The starting design was a 64-residue minibinder, two helices joined by a loop, modelled against an aminoglycoside phosphotransferase from a Flavobacteriales bacterium.

Target sequence: MNKPQTLRSLIDAWFRKQGFRQLRFKGPTERITTHHMDHTLVYKLHNRPDHDTFYKEATGGSLIVFEVSTQDGAVRYDGYCPLLLFGIWERKLSFKADAGKLAPYRKEGFEMEQQFLALLERHSSGQT

Starting binder: MSKKEKEIKAYKEDIELLEKMIKFKANLIETGRAFDPGRKANEIKIDAKNIQQLIKLIEELEAE

Folding the sequences together gives this model.
Amino acid sequence: MNKPQTLRSLIDAWFRKQGFRQLRFKGPTERITTHHMDHTLVYKLHNRPDHDTFYKEATGGSLIVFEVSTQDGAVRYDGYCPLLLFGIWERKLSFKADAGKLAPYRKEGFEMEQQFLALLERHSSGQT
Amino acid sequence: MSKKEKEIKAYKEDIELLEKMIKFKANLIETGRAFDPGRKANEIKIDAKNIQQLIKLIEELEAE
């Protein structure tokens, strides 16, 4: 009943439980749109071989993205908040006056990265 | 606590968060878990620049 899941199914279940969607690429790039107040925010994500892309909207219309590979019997991943397509990127916001805005969505993304690493470490130490 | 003091405290909390994020990303690179270590290294560079900007903002408020 409570048998260990396969590593891949554990990862898929975790992303689903956290509210992530898996991005299905039709070509080399895809656009993800979010909305915040009266603004439409557009992000462009790149299709990369050897990994799957999961994404979720975060505070302020920001986006949390994970790129995950399980091909070599190990998990490699990157979690990040992508750049806006049209140049109102967080660097500009966080560089001058928006340290507080940086904290909300950057904090959310960082917490997700920590939880994902903990999931992977628990699997490798207790499920093998 | 004054409005100025609250703002400085918030910036210091953001600096602490960024320091933790840098350490986390560095560990991912070191342990071979980062899929794109070059991108992770660039993220660390950006986090460090954000810390520098937050320090500057605190200094400006303390000089007022």

Binder helix 1 lay along a target helix, with L17, K20, M21 and F24 gathered around target F110. The loop ran beside a target strand, where binder R33 and F35 made backbone hydrogen bonds with target Y77. From helix 2, R39 and K40 reached an acidic patch formed by target E67, D78 and E113.

All structures and outcomes here were computed, and no affinity was measured. Each candidate was built on and compared with the best design so far, which I call the template.

The first candidate, L28Y in helix 1, was predicted to bind worse. The leucine had rested against target Y77, and with tyrosine there was no reliable model of the complex. The larger ring may have been hard to accommodate, but there were no contacts to check that against.

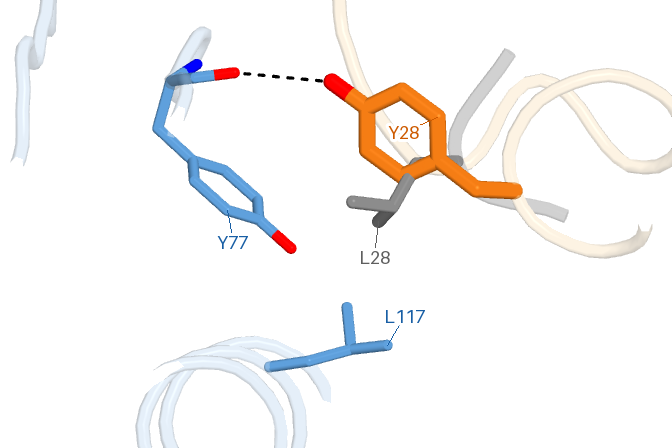
L28Y is shown with target Y77 and L117, with the old side chain gray, the new one orange and target residues blue. These views use one predicted model apiece and draw its polar contacts as dashes; some don't hold up in repeat predictions, and the text doesn't count them.

With K40R in helix 2, computed binding went up. The lysine had touched target D78, hydrogen-bonded to the G79 backbone and formed a salt bridge with E113. Arginine kept all of this and added a salt bridge to D78, presumably because its broad guanidinium group could span both carboxylates. This became the template.

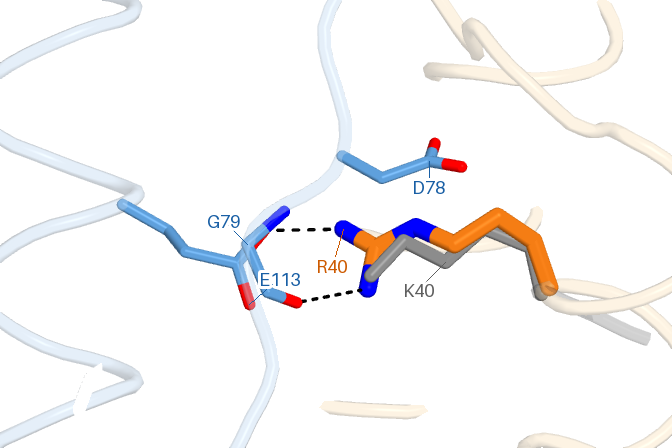
K40R is shown with target D78, G79 and E113.

D36L, in the loop, left predicted binding about the same. Leucine replaced a salt bridge to target R48 with simple packing, while the backbone hydrogen bond to target D78 survived. The charged interaction apparently added little here, and the template kept its aspartate.

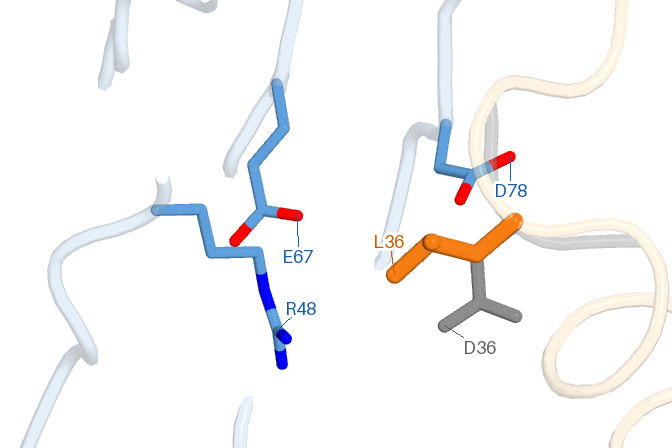
D36L is shown beside target R48, E67 and D78.

Next door, F35L gave a better predicted binder. Leucine gave up the ring's contacts with target R48 and S69, picked up E67, and still touched H51, R76, Y77 and D78, with the backbone hydrogen bonds intact. Elsewhere, binder D47 lost its salt bridge to target R106. A compact hydrophobic side chain may simply have fitted the strand surface better. The template now carried F35L+K40R.

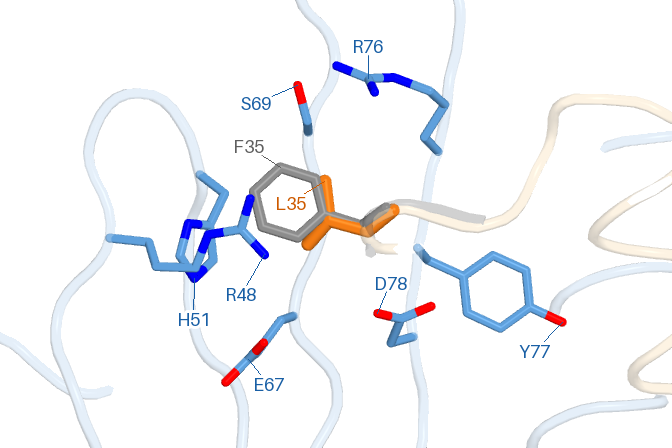
F35L is shown among target R48, H51, E67, S69, R76, Y77 and D78.

M21D in helix 1 was expected to reduce affinity sharply. Methionine had packed against target F110, whereas aspartate formed a salt bridge with target R106 and sat close to the like-charged E113. Binder D47 also regained its bridge to R106. The new ion pairs probably could not make up for lost hydrophobic contact and added repulsion.

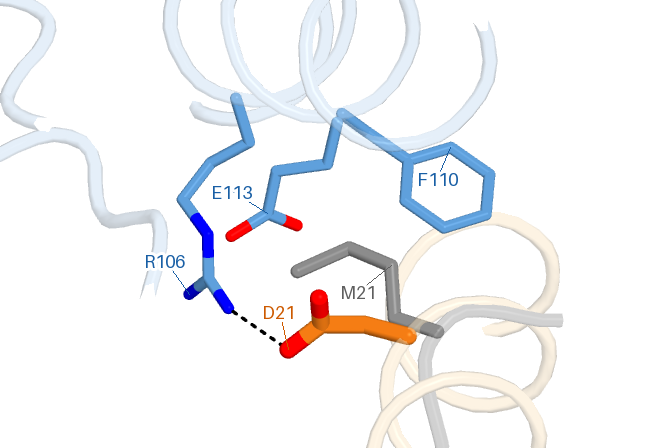
M21D is shown with target R106, F110 and E113.

Back in the loop, L35R was predicted to bind worse. Arginine preserved the backbone hydrogen bonds but lost contact with target H51 and E67, and it formed no salt bridge despite the nearby acids. That suggested a preference for nonpolar packing at this position, so leucine stayed.

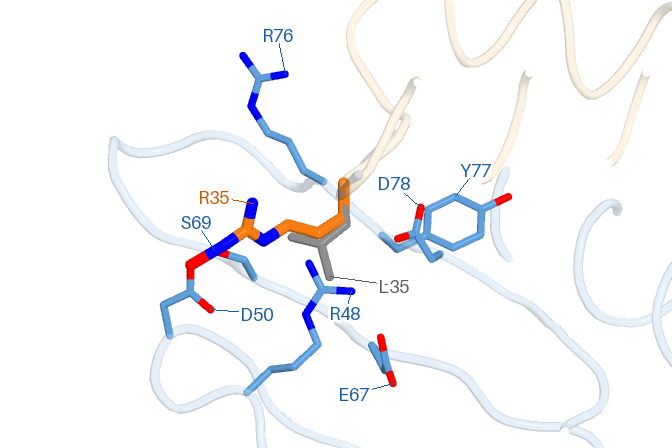
L35R is shown among target R48, D50, E67, S69, R76, Y77 and D78.

L18T in helix 1 made no real difference to computed binding. Packing against target L102 gave way to a hydrogen bond with target R106, and binder D47 again paired with R106. It looked like an even trade of nonpolar for polar contact, and the template was unchanged.

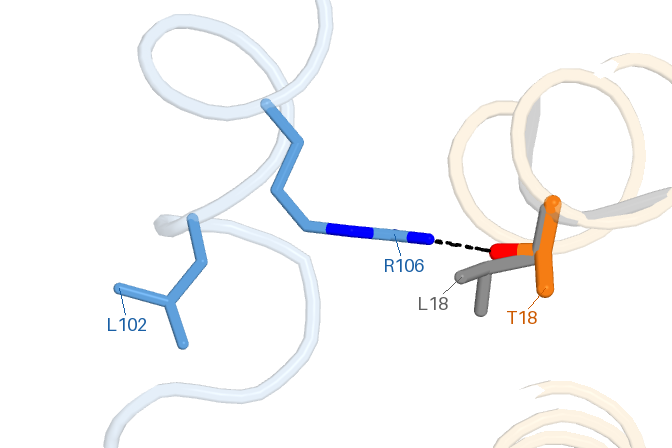
L18T is shown with target L102 and R106.

For F24T, further along helix 1, predicted affinity held roughly level. Phenylalanine had covered target F110, E113, Q114 and L117, while threonine touched F110 and hydrogen-bonded to Q114. Binder L35 gained target V68, but binder L28 and R33 lost target L117, and R40 lost its bridge to E113. The contacts did not explain why so much loss was tolerated. The template kept F24.

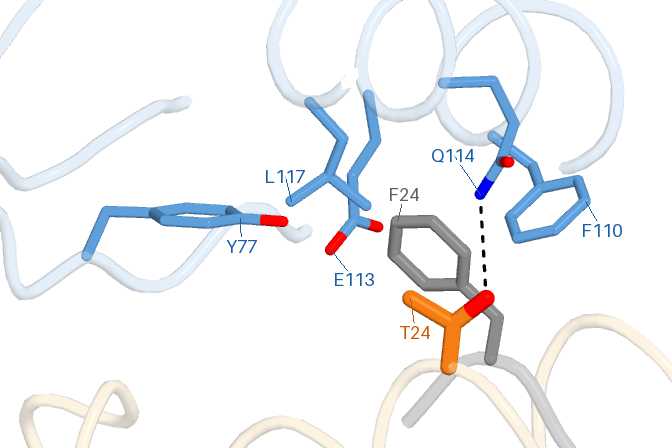
F24T is shown with target Y77, F110, E113, Q114 and L117.

M21F+F24R+R40S was a much poorer predicted binder. F21 packed on target R106 and F110, and R24 formed a salt bridge with target E113. However, S40 only grazed target D78, losing the arginine's salt bridges and hydrogen bond, and binder L28 and R33 came off target L117. Removing the positive charge from the acidic patch was a plausible cause, though the substitutions could not be separated.

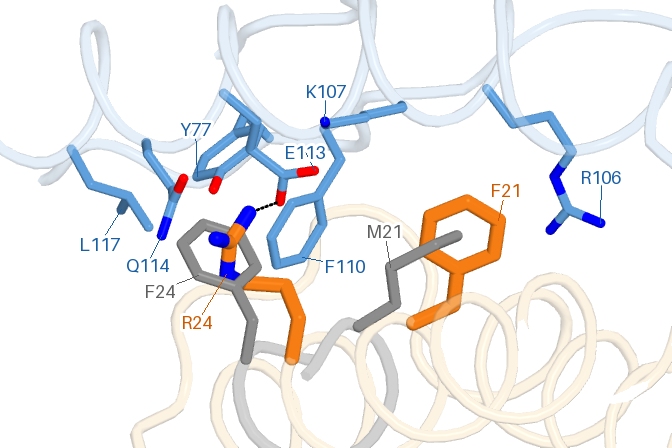
F24R and M21F are shown with target Y77, R106, K107, F110, E113, Q114 and L117.

Computed binding fell steeply with F24S. Like threonine, serine touched target F110 and hydrogen-bonded to Q114, and binder L28 and R33 again lost target L117. Threonine's extra methyl group may have supplied just enough bulk, but such similar contacts could not account for the gap between the two.

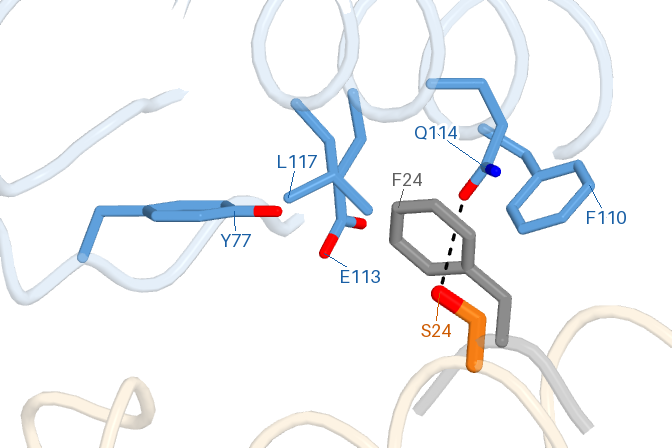
F24S is shown with target Y77, F110, E113, Q114 and L117.

The candidate F24R+D36N+A48L was expected to hurt binding. R24 retained the phenylalanine's neighbors and added a salt bridge to target E113 and a hydrogen bond to the F110 backbone. Meanwhile, N36 lost the bridge to target R48, and binder L28 and R33 lost target L117. Binder position 48, in helix 2, had no consistent target contact before or after. No single substitution could be blamed.

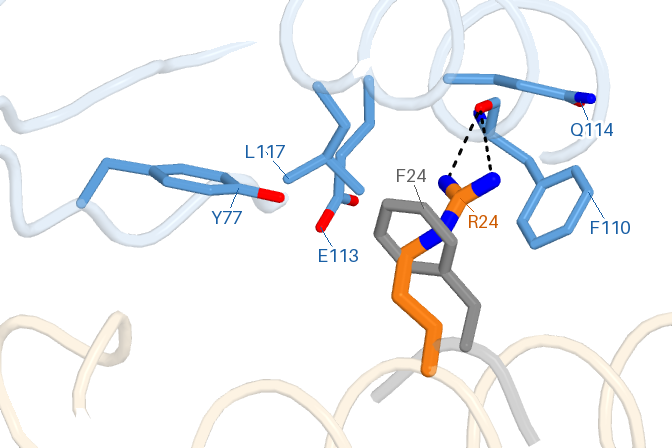
F24R is shown with target Y77, F110, E113, Q114 and L117.

D14T+L28P+L54Y was predicted to bind far worse, and no dependable pose emerged. In the template, D14 of helix 1 had brushed target G100 and L102, L28 had packed on target Y77 and L117, and L54 of helix 2 had made no lasting contact. Proline lacks the amide hydrogen needed within a helix, which made L28P a suspect, although it was not tested alone.

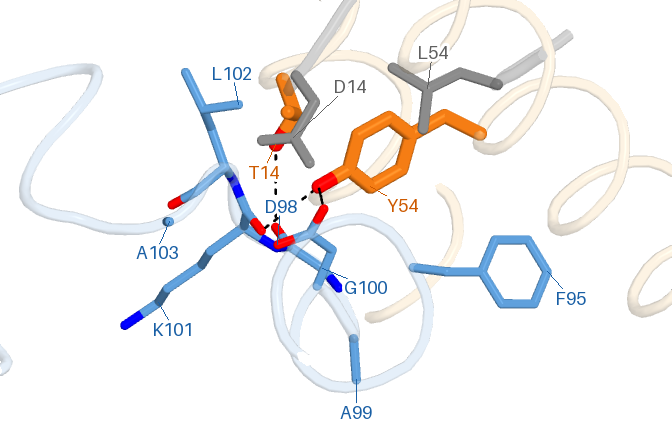
D14T and L54Y are shown with target F95, D98, A99, G100, K101, L102 and A103.

R33L in the loop neither raised nor lowered computed binding appreciably. Contact with target L117 disappeared, but the backbone hydrogen bond to target Y77 remained. The main chain seemed to matter more than the side chain here, and the template kept R33.

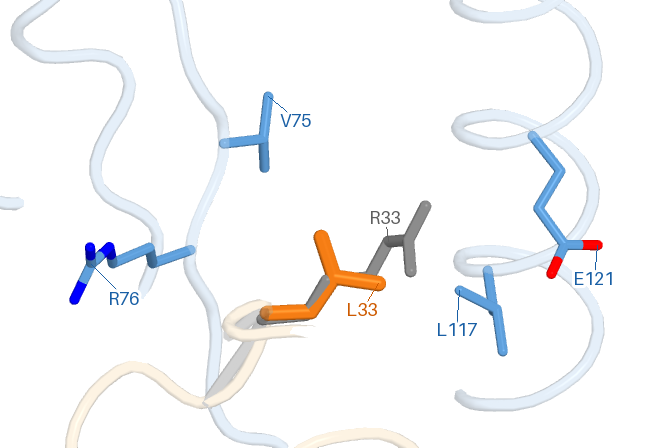
R33L is shown with target V75, R76, L117 and E121.

A large drop in predicted affinity followed F24W+L28V+D36E. Tryptophan kept the phenylalanine's contacts and added a hydrogen bond to target E113, but the shorter V28 hardly reached target Y77 and no longer packed on L117. E36 still paired with target R48 while approaching the like-charged E67 and D78. Poorer packing, repulsion or both could have outweighed the gains, which included a restored bridge from binder D47 to target R106.

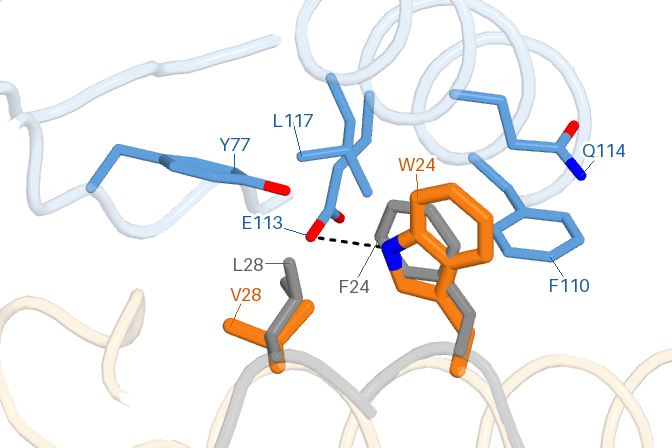
F24W and L28V are shown with target Y77, F110, E113, Q114 and L117.

With D36M, predicted binding was essentially unchanged. As with leucine, the salt bridge to target R48 went and the backbone hydrogen bond to target D78 stayed, again suggesting that the bridge was dispensable. The substitution was not carried forward.

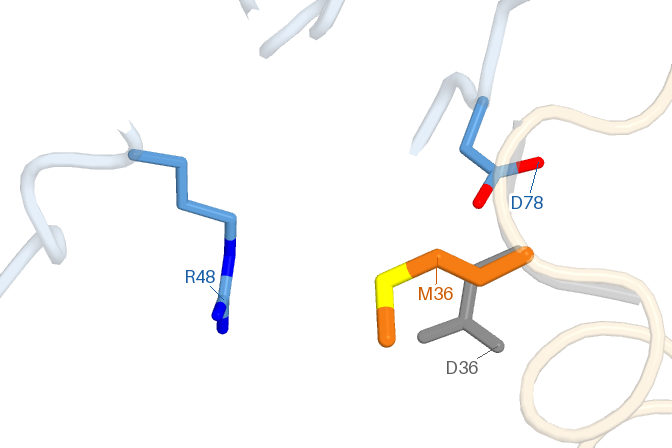
D36M is shown with target R48 and D78.

L18T+R40K+D47Y was expected to enhance affinity. In helix 2, Y47 packed on target L85, where the aspartate had lacked a steady partner. T18 hydrogen-bonded to target R106, which also gained a salt bridge from binder D14 and packing from L17, while D14 touched target A103. K40 bridged target D78 but lost the arginine's links to E113 and G79, and binder L35 stopped packing on D78.

On their own, L18T had been neutral and arginine had outperformed lysine at 40. That made the new hydrophobic contact from Y47 a tempting explanation, but only the combination was shown to help the prediction. All three substitutions entered the template.

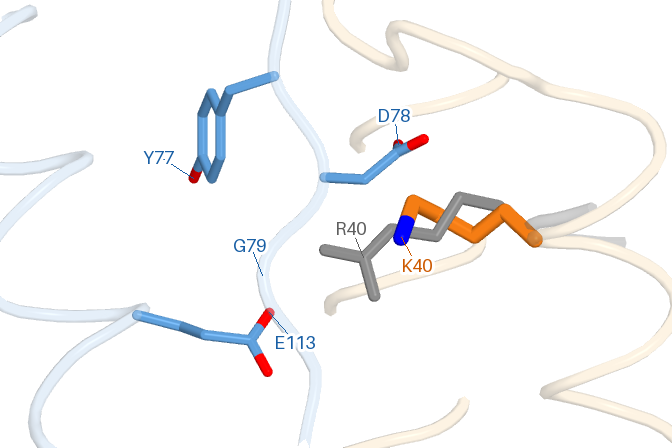
R40K is shown with target Y77, D78, G79 and E113.

On this template, F24T was about as good a predicted binder as its parent. Threonine replaced the ring's packing with a hydrogen bond to target Q114. Binder L54 gained target A99, while binder R33 and N50 stopped packing on target L117 and R106, respectively. The tolerance was again hard to explain from contacts, and F24 stayed.

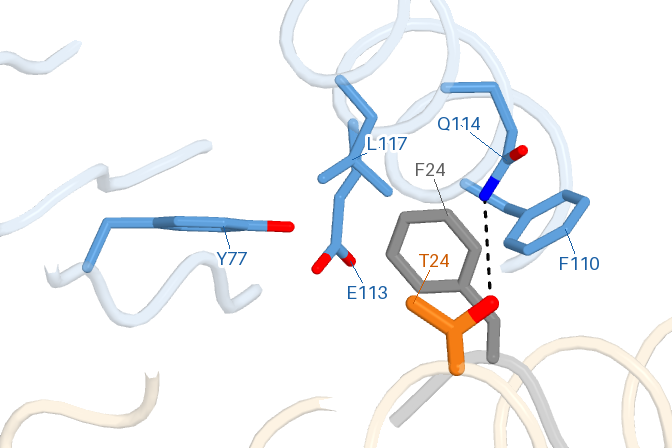
F24T is shown with target Y77, F110, E113, Q114 and L117.

L54F in helix 2 sent computed binding down. Leucine had only skimmed target A99, G100 and R106. Phenylalanine packed on A99, and binder L35 regained target D78, but binder D14, L17 and T18 all lost their interactions with R106. The larger ring may have gained a local contact at the expense of that network.

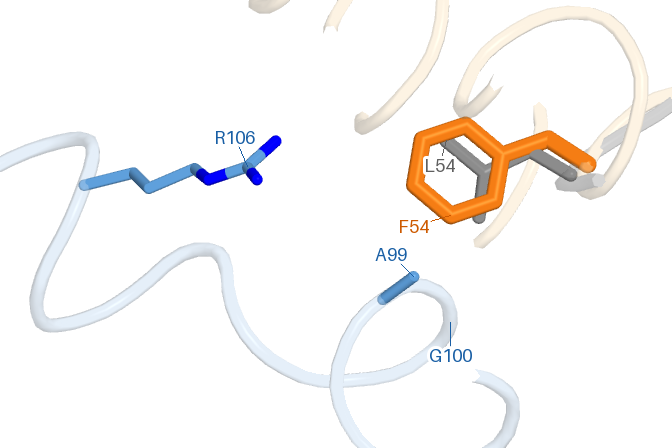
L54F is shown with target A99, G100 and R106.

The loop substitutions R33K+L35K+D36N gave a far poorer predicted binder, with no trustworthy pose. These positions had supplied backbone hydrogen bonds to target Y77 and D78, packing around them, and the bridge to target R48. A charge at 35 was a reasonable suspect given L35R, but the effects were not isolated.

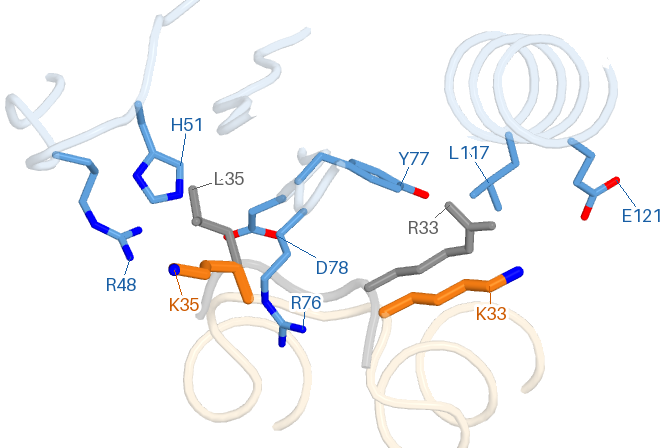
L35K and R33K are shown with target R48, H51, R76, Y77, D78, L117 and E121.

The best design overall was the template carrying L18T+F35L+D47Y, with position 40 back at its original lysine. It had a confidently modelled interface and was predicted to bind far better than the start.

Final binder: MSKKEKEIKAYKEDIELTEKMIKFKANLIETGRALDPGRKANEIKIYAKNIQQLIKLIEELEAE

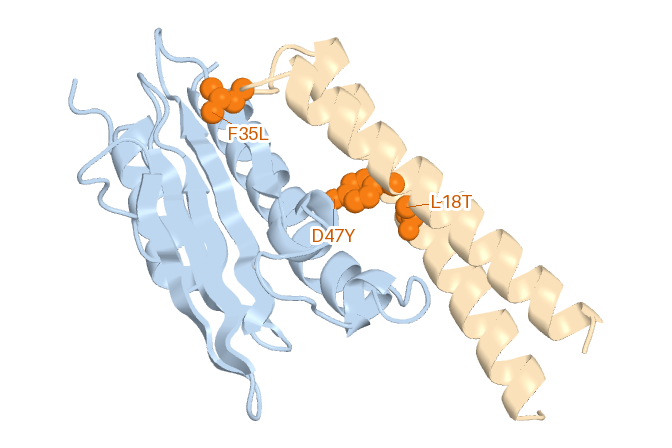
The whole final complex is shown with the target pale blue, the binder pale orange and side chains that differ from the start as orange spheres.

For this target, the predictions favored hydrophobic cover over target F110 and L117, supplied by binder L17, M21, F24 and L28. Position 24 accepted phenylalanine or threonine, and no candidate that replaced L28 held up. Along the target strand, they favored backbone hydrogen bonds from the loop to Y77 and D78, with leucine at 35, while positions 33 and 36 each tolerated a nonpolar replacement. The acidic patch around target D78 appeared to want a long, positive side chain at 40, alongside binder R39. The best model also placed binder Y47 on target L85 and surrounded target R106 with binder D14, L17, T18 and N50.

The predictions argued against aspartate at 21, serine at 24, tyrosine at 28, a positive charge at 35 and phenylalanine at 54. They also gave little reason to trade good nonpolar packing for an extra salt bridge.